The starting design was a nanobody that sat across several loops and a helical stretch of its target, a metal-sulfur cluster assembly factor from Anaerolineae. All structures described here were computed, and each change in binding was predicted rather than measured.

Target sequence: MTGLGSYSETKIERGEVEAIREALRGVFDPEIGMSVVDLGLIREIIPTEEGVEIKMILTTPFCPLASLMVSQVQSAAESAVDRPVKVTLGTEPWHPSMMSREWPA

Starting nanobody, numbered sequentially: QVQLVESGGGLVQPGGSLRLSCAASGFTVSDALIGWYRQAPGKQRELVARFFDGDRTSYADSVKGRFTISGDNAKNTVYLQMNSLKPEDTAVYYCNAIDLLRPVDGSEPHYWGQGTQVTVSS

The binder's L33, in CDR1, joined R50, F52, R56 and S58, in CDR2, around target W103, while binder D55 formed a salt bridge with target R101. CDR3 set I98 against target I32 and L100 against the hydrophobic patch of target W94, P96 and M99. Further along, this loop made hydrogen bonds to target E31, T59 and T60. Each design was compared with its parent, the best design up to that point.

## Design 1: R50T and S58D

R50T removed an arginine that hydrogen-bonded to the backbone of target G33 and lay against target M34 and W103. S58D replaced another neighbour of that tryptophan. The design was predicted to bind far worse and could not be placed reliably on the target. Losing the long arginine or bringing a carboxylate beside the indole ring could have been responsible.

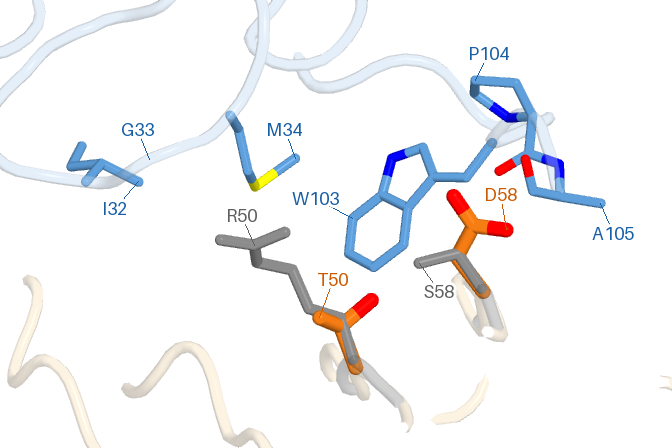
R50T and S58D laid onto the parent's pose near target G33, M34 and W103, with old side chains gray, new ones orange and target residues blue. Throughout, dashed lines are the polar contacts of just the one model drawn; the text counts only contacts that most of the models share.

## Design 2: F51W and S58Y

F51W enlarged a residue that only grazed target W103, and S58Y one that rested against it. Predicted binding was essentially unchanged, and the parent was kept. Binder W51 remained peripheral, while Y58 extended to target P104 and A105. Covering more of the target's tail apparently added little.

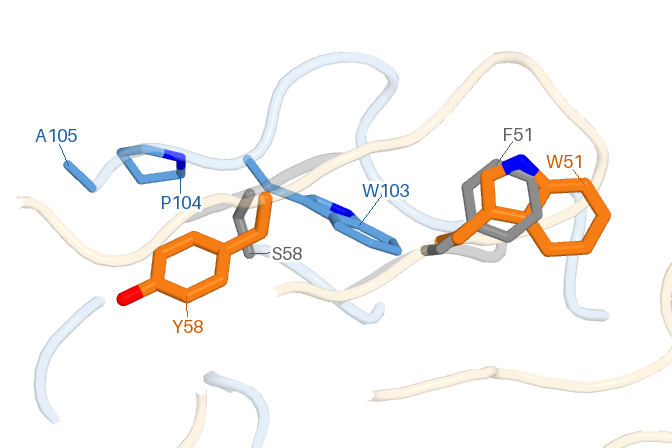
S58Y and F51W beside target W103, P104 and A105.

## Design 3: R56Y and L101F

R56Y replaced an arginine that hydrogen-bonded to the target backbone at M99 and S100 and ran alongside target R101 and W103. L101F altered a contact with target P96. Together they were expected to hurt binding greatly, and no dependable pose emerged. Tyrosine probably could not reproduce the arginine's backbone bonds, though the phenylalanine may also have fitted poorly.

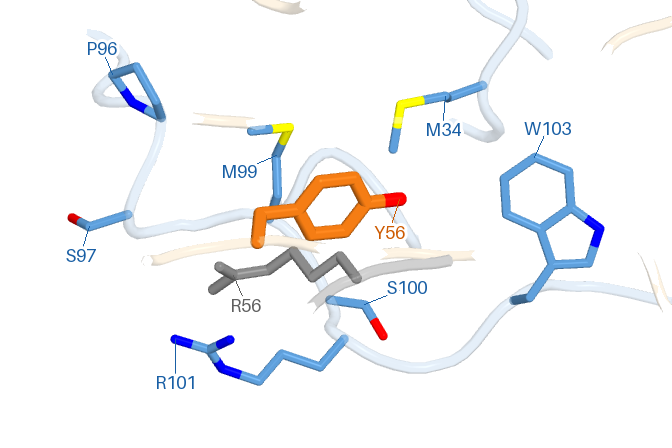
R56Y near target M99, S100, R101 and W103.

## Design 4: L100I and L101Y

L100I changed the leucine lying on target W94, P96 and M99, and L101Y changed its neighbour on P96. The design was predicted to bind much more weakly, with its placement uncertain. Isoleucine branches closer to the backbone and tyrosine is bulkier than leucine, so either could have disturbed the fit of CDR3.

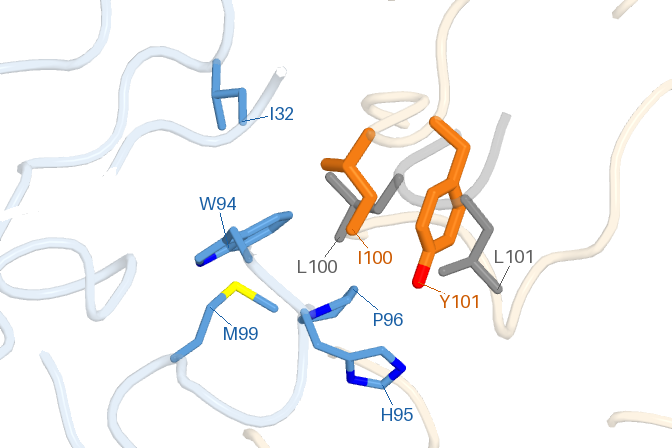
L100I and L101Y near target W94, P96 and M99.

## Design 5: F52Y and P103L

F52Y added a hydroxyl to the ring touching target P96, M99 and W103, and P103L replaced a proline resting on target T60. The pair was predicted to strengthen binding, and this design became the parent.

Binder L103 reached target I32 and T59, while binder L33 gained target M99 and binder V104 gained target W94. Binder Y52 and L101 no longer met target P96. Added hydrophobic contact around the leucine was a plausible source of the gain, although the mutations were not tested separately.

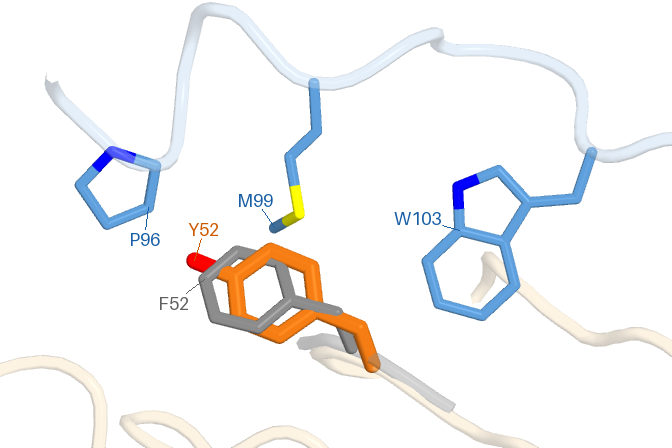
F52Y among target P96, M99 and W103.

## Design 6: R56M and S58K

R56M removed the arginine bonded to the backbone of target S100, and S58K put a charge where serine touched target W103. The mutations were expected to hurt. Binder M56 lay against target M99, R101 and W103, and binder K58 still met the tryptophan, but the hydrogen bond was gone. That bond may have mattered more than relief from the nearby positive charge of target R101.

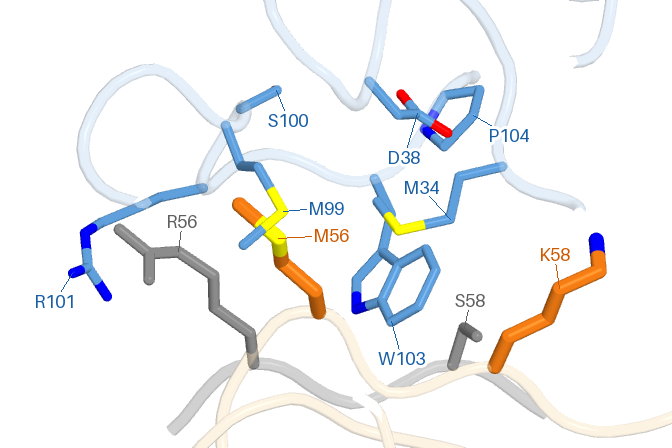
R56M and S58K near target M99, S100, R101 and W103.

## Design 7: T57N, S58W and I98M

T57N altered a residue at the fringe of target W103, S58W one directly against it, and I98M the contact with target I32. The design was predicted to bind far worse. Binder W58 added target P104 and binder M98 retained target I32, while binder L33 lost target M99. These modest shifts did not explain so large a decline.

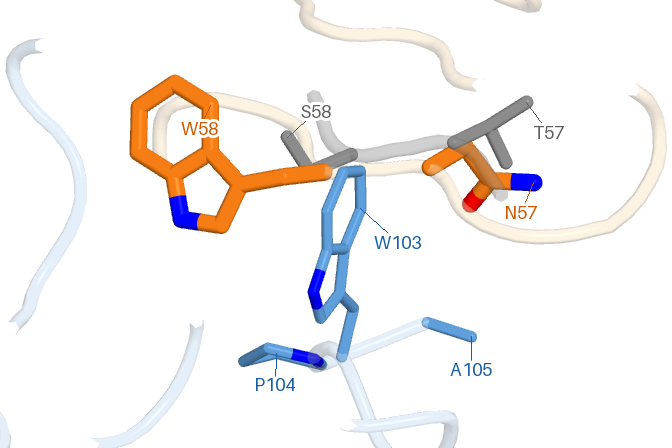
S58W and T57N beside target W103, P104 and A105.

## Design 8: L33M, Y52W, T57I and V104Y

L33M and Y52W changed residues touching target M99 and W103, T57I a marginal neighbour of W103, and V104Y the valine on target W94. The combination was predicted to weaken binding sharply.

Binder Y104 hydrogen-bonded to target D29 and E31 and reached target C63, P64 and L65. However, binder M33 and W52 both lost target W103. The new contacts seemingly could not compensate for a looser hold on that tryptophan.

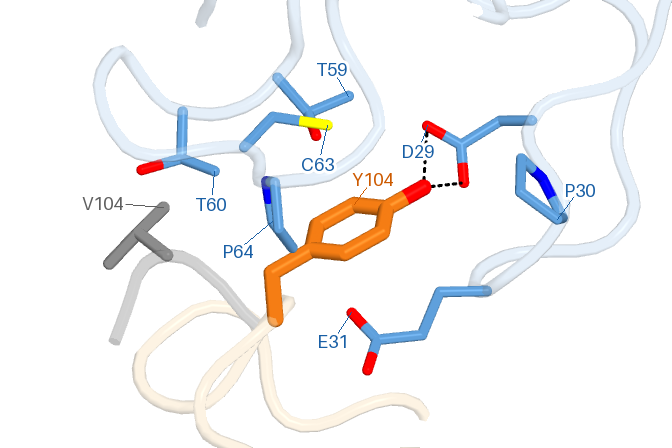
V104Y near target D29, E31, T60 and P64, with the parent laid onto the new pose.

## Design 9: Y52F, L101Y, D105G and H110K

Y52F restored phenylalanine beside target M99 and W103, while L101Y and D105G changed residues with little or no target contact. H110K replaced a histidine bonded to the backbone of target E31. Much weaker binding was predicted.

Binder F52 and Y101 met target P96, and binder K110 kept the backbone bond. Binder L103 lost target T59 and binder V104 lost target W94, suggesting that CDR3 had shifted unfavourably, though the contacts gave no clear cause.

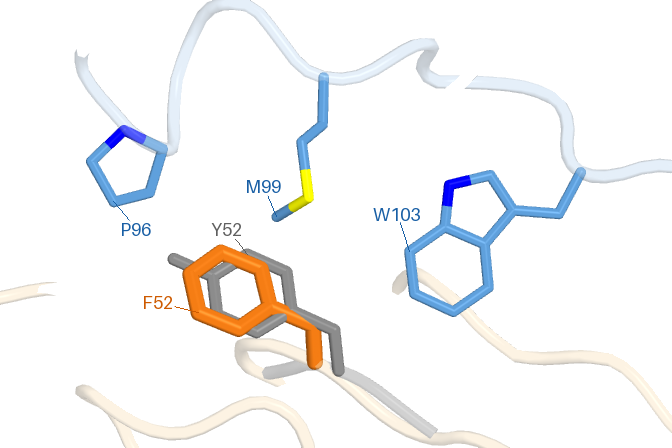
Y52F among target P96, M99 and W103.

## Design 10: Y52F, L103R and H110R

Here Y52F, beside target M99 and W103, came with L103R, at the contact with target I32 and T59, and H110R, at the bond to target E31. The design was predicted to bind worse. Binder R103 formed a salt bridge with target E31 and a hydrogen bond to target T59, but elsewhere binder L33, K64 and V104 each lost contact with a target partner. The salt bridge may not have repaid those losses and the cost of taking charges out of water.

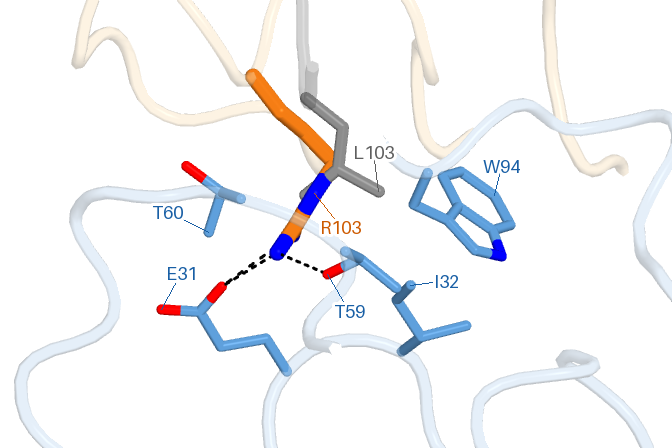
L103R near target E31, I32, T59 and T60.

## Design 11: Y52M, I98M and H110T

Y52M removed the ring on target M99 and W103, I98M changed the partner of target I32, and H110T shortened the residue bonded to target E31. They were expected to hurt severely. Both methionines kept the old contacts, but binder T110 fell out of reach. The missing hydrogen bond and the greater flexibility of methionine were both possible costs.

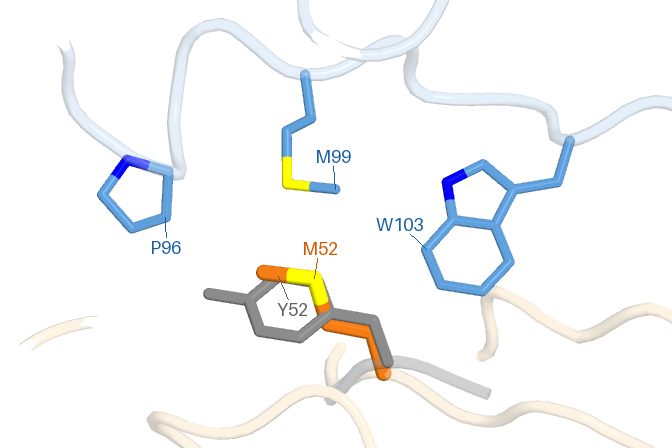
Y52M near target P96, M99 and W103.

## Design 12: Y52F, V104I and P109S

Y52F again removed the hydroxyl near target M99 and W103. V104I enlarged the residue on target W94, and P109S replaced a proline with no lasting target contact. The design was predicted to bind more tightly and became the parent.

Binder F52 recovered target P96, while binder I104 stayed on target W94 and made a backbone hydrogen bond to target T60. Since Y52F had also appeared in poorer designs, a better-seated CDR3 was the likelier explanation.

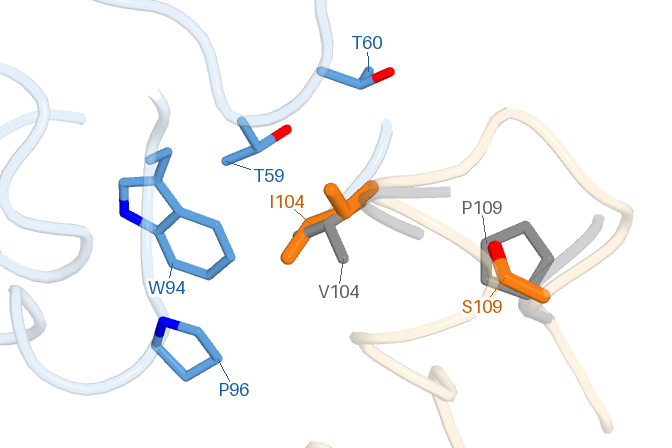
V104I and P109S with target T59, T60, W94 and P96.

## Design 13: R50S, I98V, L100K and L103I

R50S removed the arginine bonded to target G33, and I98V and L103I reshaped residues on target I32. L100K introduced a charge where leucine met target W94 and P96. The design was predicted to bind far more weakly and had no trustworthy pose. Loss of the arginine and a lysine facing a hydrophobic patch were both likely liabilities.

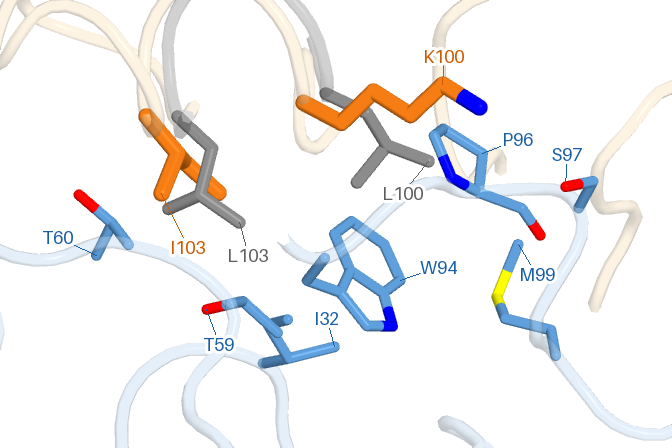
L103I and L100K laid onto the parent's pose near target I32, T60, W94 and P96.

## Design 14: D55V, R56V, Y59L and D105T

D55V removed the salt bridge to target R101, and R56V the bonds to the target backbone at M99 and S100. Y59L and D105T changed residues that only brushed target A105 and F62, respectively. The set was predicted to weaken binding. Binder V55 and T57 now touched target W103, while binder L33 and R50 lost it, suggesting that the polar contacts had helped to align CDR2.

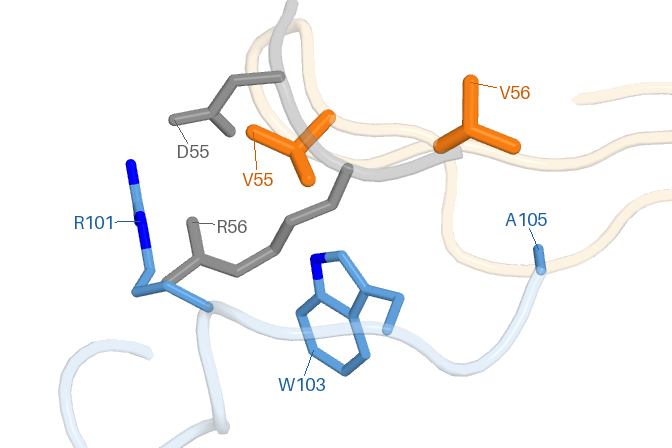
R56V and D55V near target R101, W103 and A105, with the parent laid onto the new pose.

## Design 15: R56E and S58K

R56E reversed the charge of the arginine that bonded to the target backbone near R101, and S58K replaced the serine on target W103. The design was predicted to bind much worse.

Binder E56 made almost no contact, and although binder D53 gained a salt bridge to target R101, binder L33, R50 and F52 all lost target W103. Glutamate might seem suited to a nearby arginine, but it cannot donate hydrogen bonds to backbone carbonyls, which was probably the more important role here.

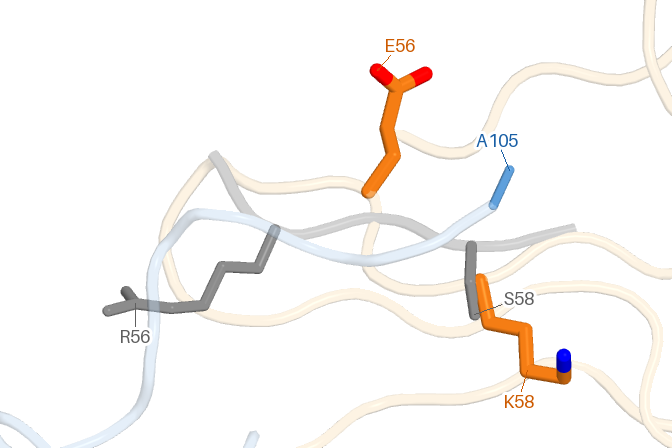
R56E and S58K with target A105, the parent being laid onto the new pose.

## Design 16: L100F and S107L

L100F placed a ring where leucine touched target W94 and P96, and S107L changed a serine that by now had no stable target contact. The mutations were expected to help, and both were carried forward. Binder F100 spanned target W94, P96 and M99, while binder L107 stayed off the interface. This pointed to fuller coverage of the patch by the flat aromatic ring, without excluding an indirect effect of the leucine.

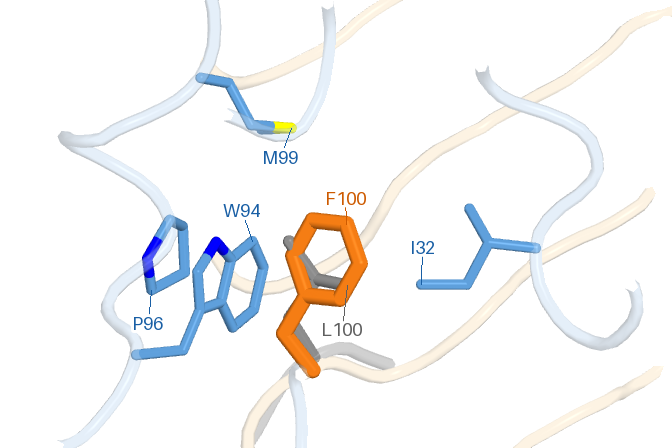
L100F among target I32, W94, P96 and M99.

## Design 17: F52V and G106D

F52V shrank the residue touching target P96, M99 and W103, and G106D replaced a glycine at the edge of target T60 and F62. They were predicted to weaken binding greatly. Binder V52 lost target P96, binder R56 lost its bond to target S100, and binder L103 and I104 lost their backbone bonds to target T60. Valine probably underfilled its site, and aspartate may have distorted a turn that relied on glycine.

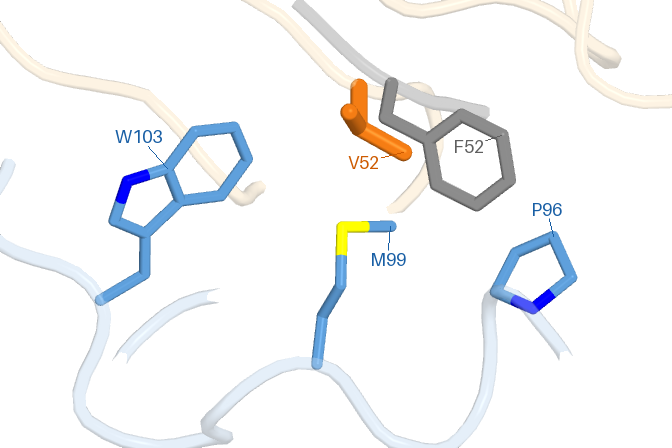
F52V near target P96, M99 and W103.

## Design 18: V29I, G54E, L103H and D105G

L103H replaced a leucine that touched target I32 and bonded through its backbone to target T60. V29I and G54E lay off the interface, and D105G changed a residue that skimmed target F62. The design was predicted to bind better and became the parent.

Binder H103 preserved the leucine's contacts, fitted against target E31, T59 and T60, and hydrogen-bonded to T59. Binder R56 also gained a bond to the backbone of target S97. A polar ring plausibly suited this partly polar site, although the other mutations may have helped by reshaping the loops.

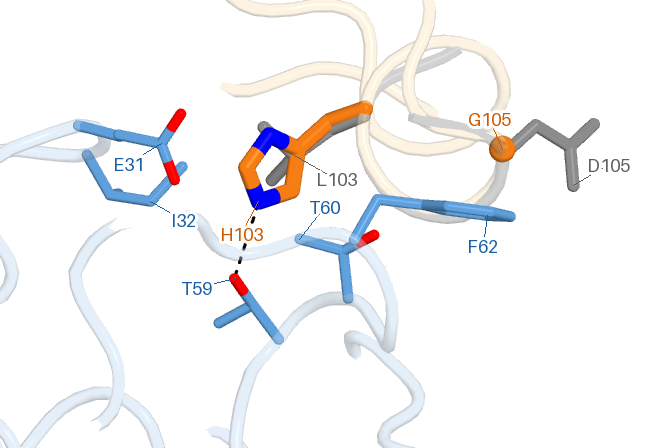
L103H and D105G near target E31, I32, T59, T60 and F62.

## Design 19: L33V, F100Y, H103N and G106P

L33V shortened the residue on target M34 and W103, and F100Y added a hydroxyl at the hydrophobic patch around target W94. H103N replaced the ring bonded to target T59, and G106P stiffened the loop near target T60. Far weaker binding was predicted, and the pose was unresolved. A buried hydroxyl, smaller side chains or a constrained turn could each have contributed.

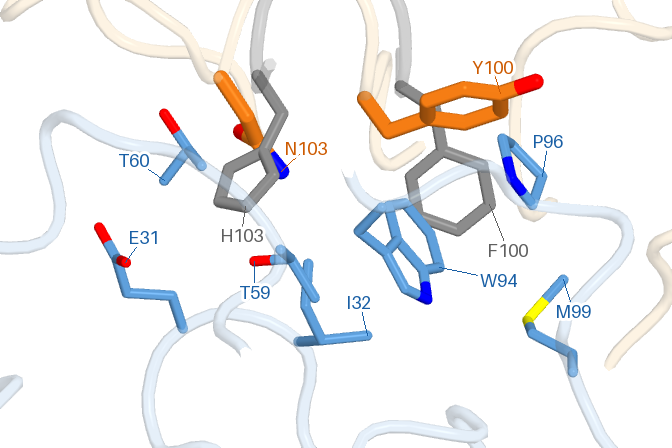
F100Y and H103N laid onto the parent's pose near target I32, T59, W94 and M99.

## What the predictions favoured

Design 18 was the best overall and was predicted to bind far better than the starting nanobody.

Final sequence: QVQLVESGGGLVQPGGSLRLSCAASGFTISDALIGWYRQAPGKQRELVARFFDEDRTSYADSVKGRFTISGDNAKNTVYLQMNSLKPEDTAVYYCNAIDFLRHIGGLESHYWGQGTQVTVSS

It carried V29I, G54E, L100F, P103H, V104I, D105G, S107L and P109S, with position 52 back at phenylalanine, and its interface was modelled with confidence.

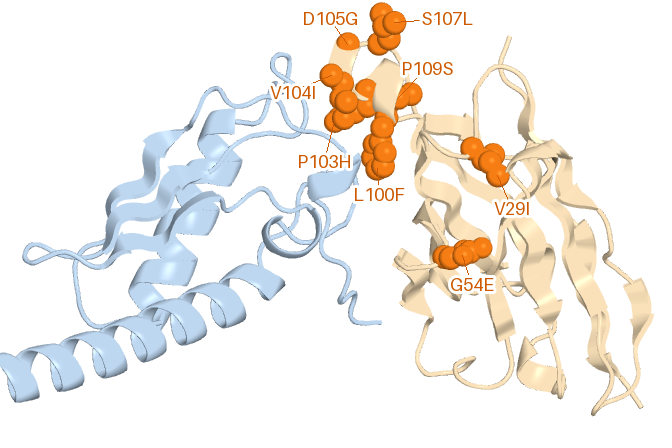
The final complex, with the target pale blue, the binder pale orange and side chains that differ from the start as orange spheres.

Because mutations always came in groups, preferences at single positions remained inferences. Around target W103, the predictions favoured keeping the binder's original arrangement: leucine at 33, phenylalanine or tyrosine at 52, aspartate at 55 opposite target R101, and arginines at 50 and 56 to donate hydrogen bonds to the target backbone. Every design lacking either arginine was predicted to bind worse, even though binder R56 sat beside a like charge.

In CDR3, they favoured isoleucine at 98 against target I32, phenylalanine at 100 across target W94, P96 and M99, and isoleucine at 104 beside W94. Histidines suited the more polar edge, at 103 against target T59 and T60 and at 110 against the backbone of target E31. Glycine at 106 appeared worth preserving.

The predictions argued against polar or charged groups at binder position 100, aromatic residues at 101, and non-aromatic or oversized residues at 52. Extra contacts at the rim brought no clear benefit. The favoured binders filled the target's hydrophobic patch more fully while keeping their backbone hydrogen bonds and their hold on target W103.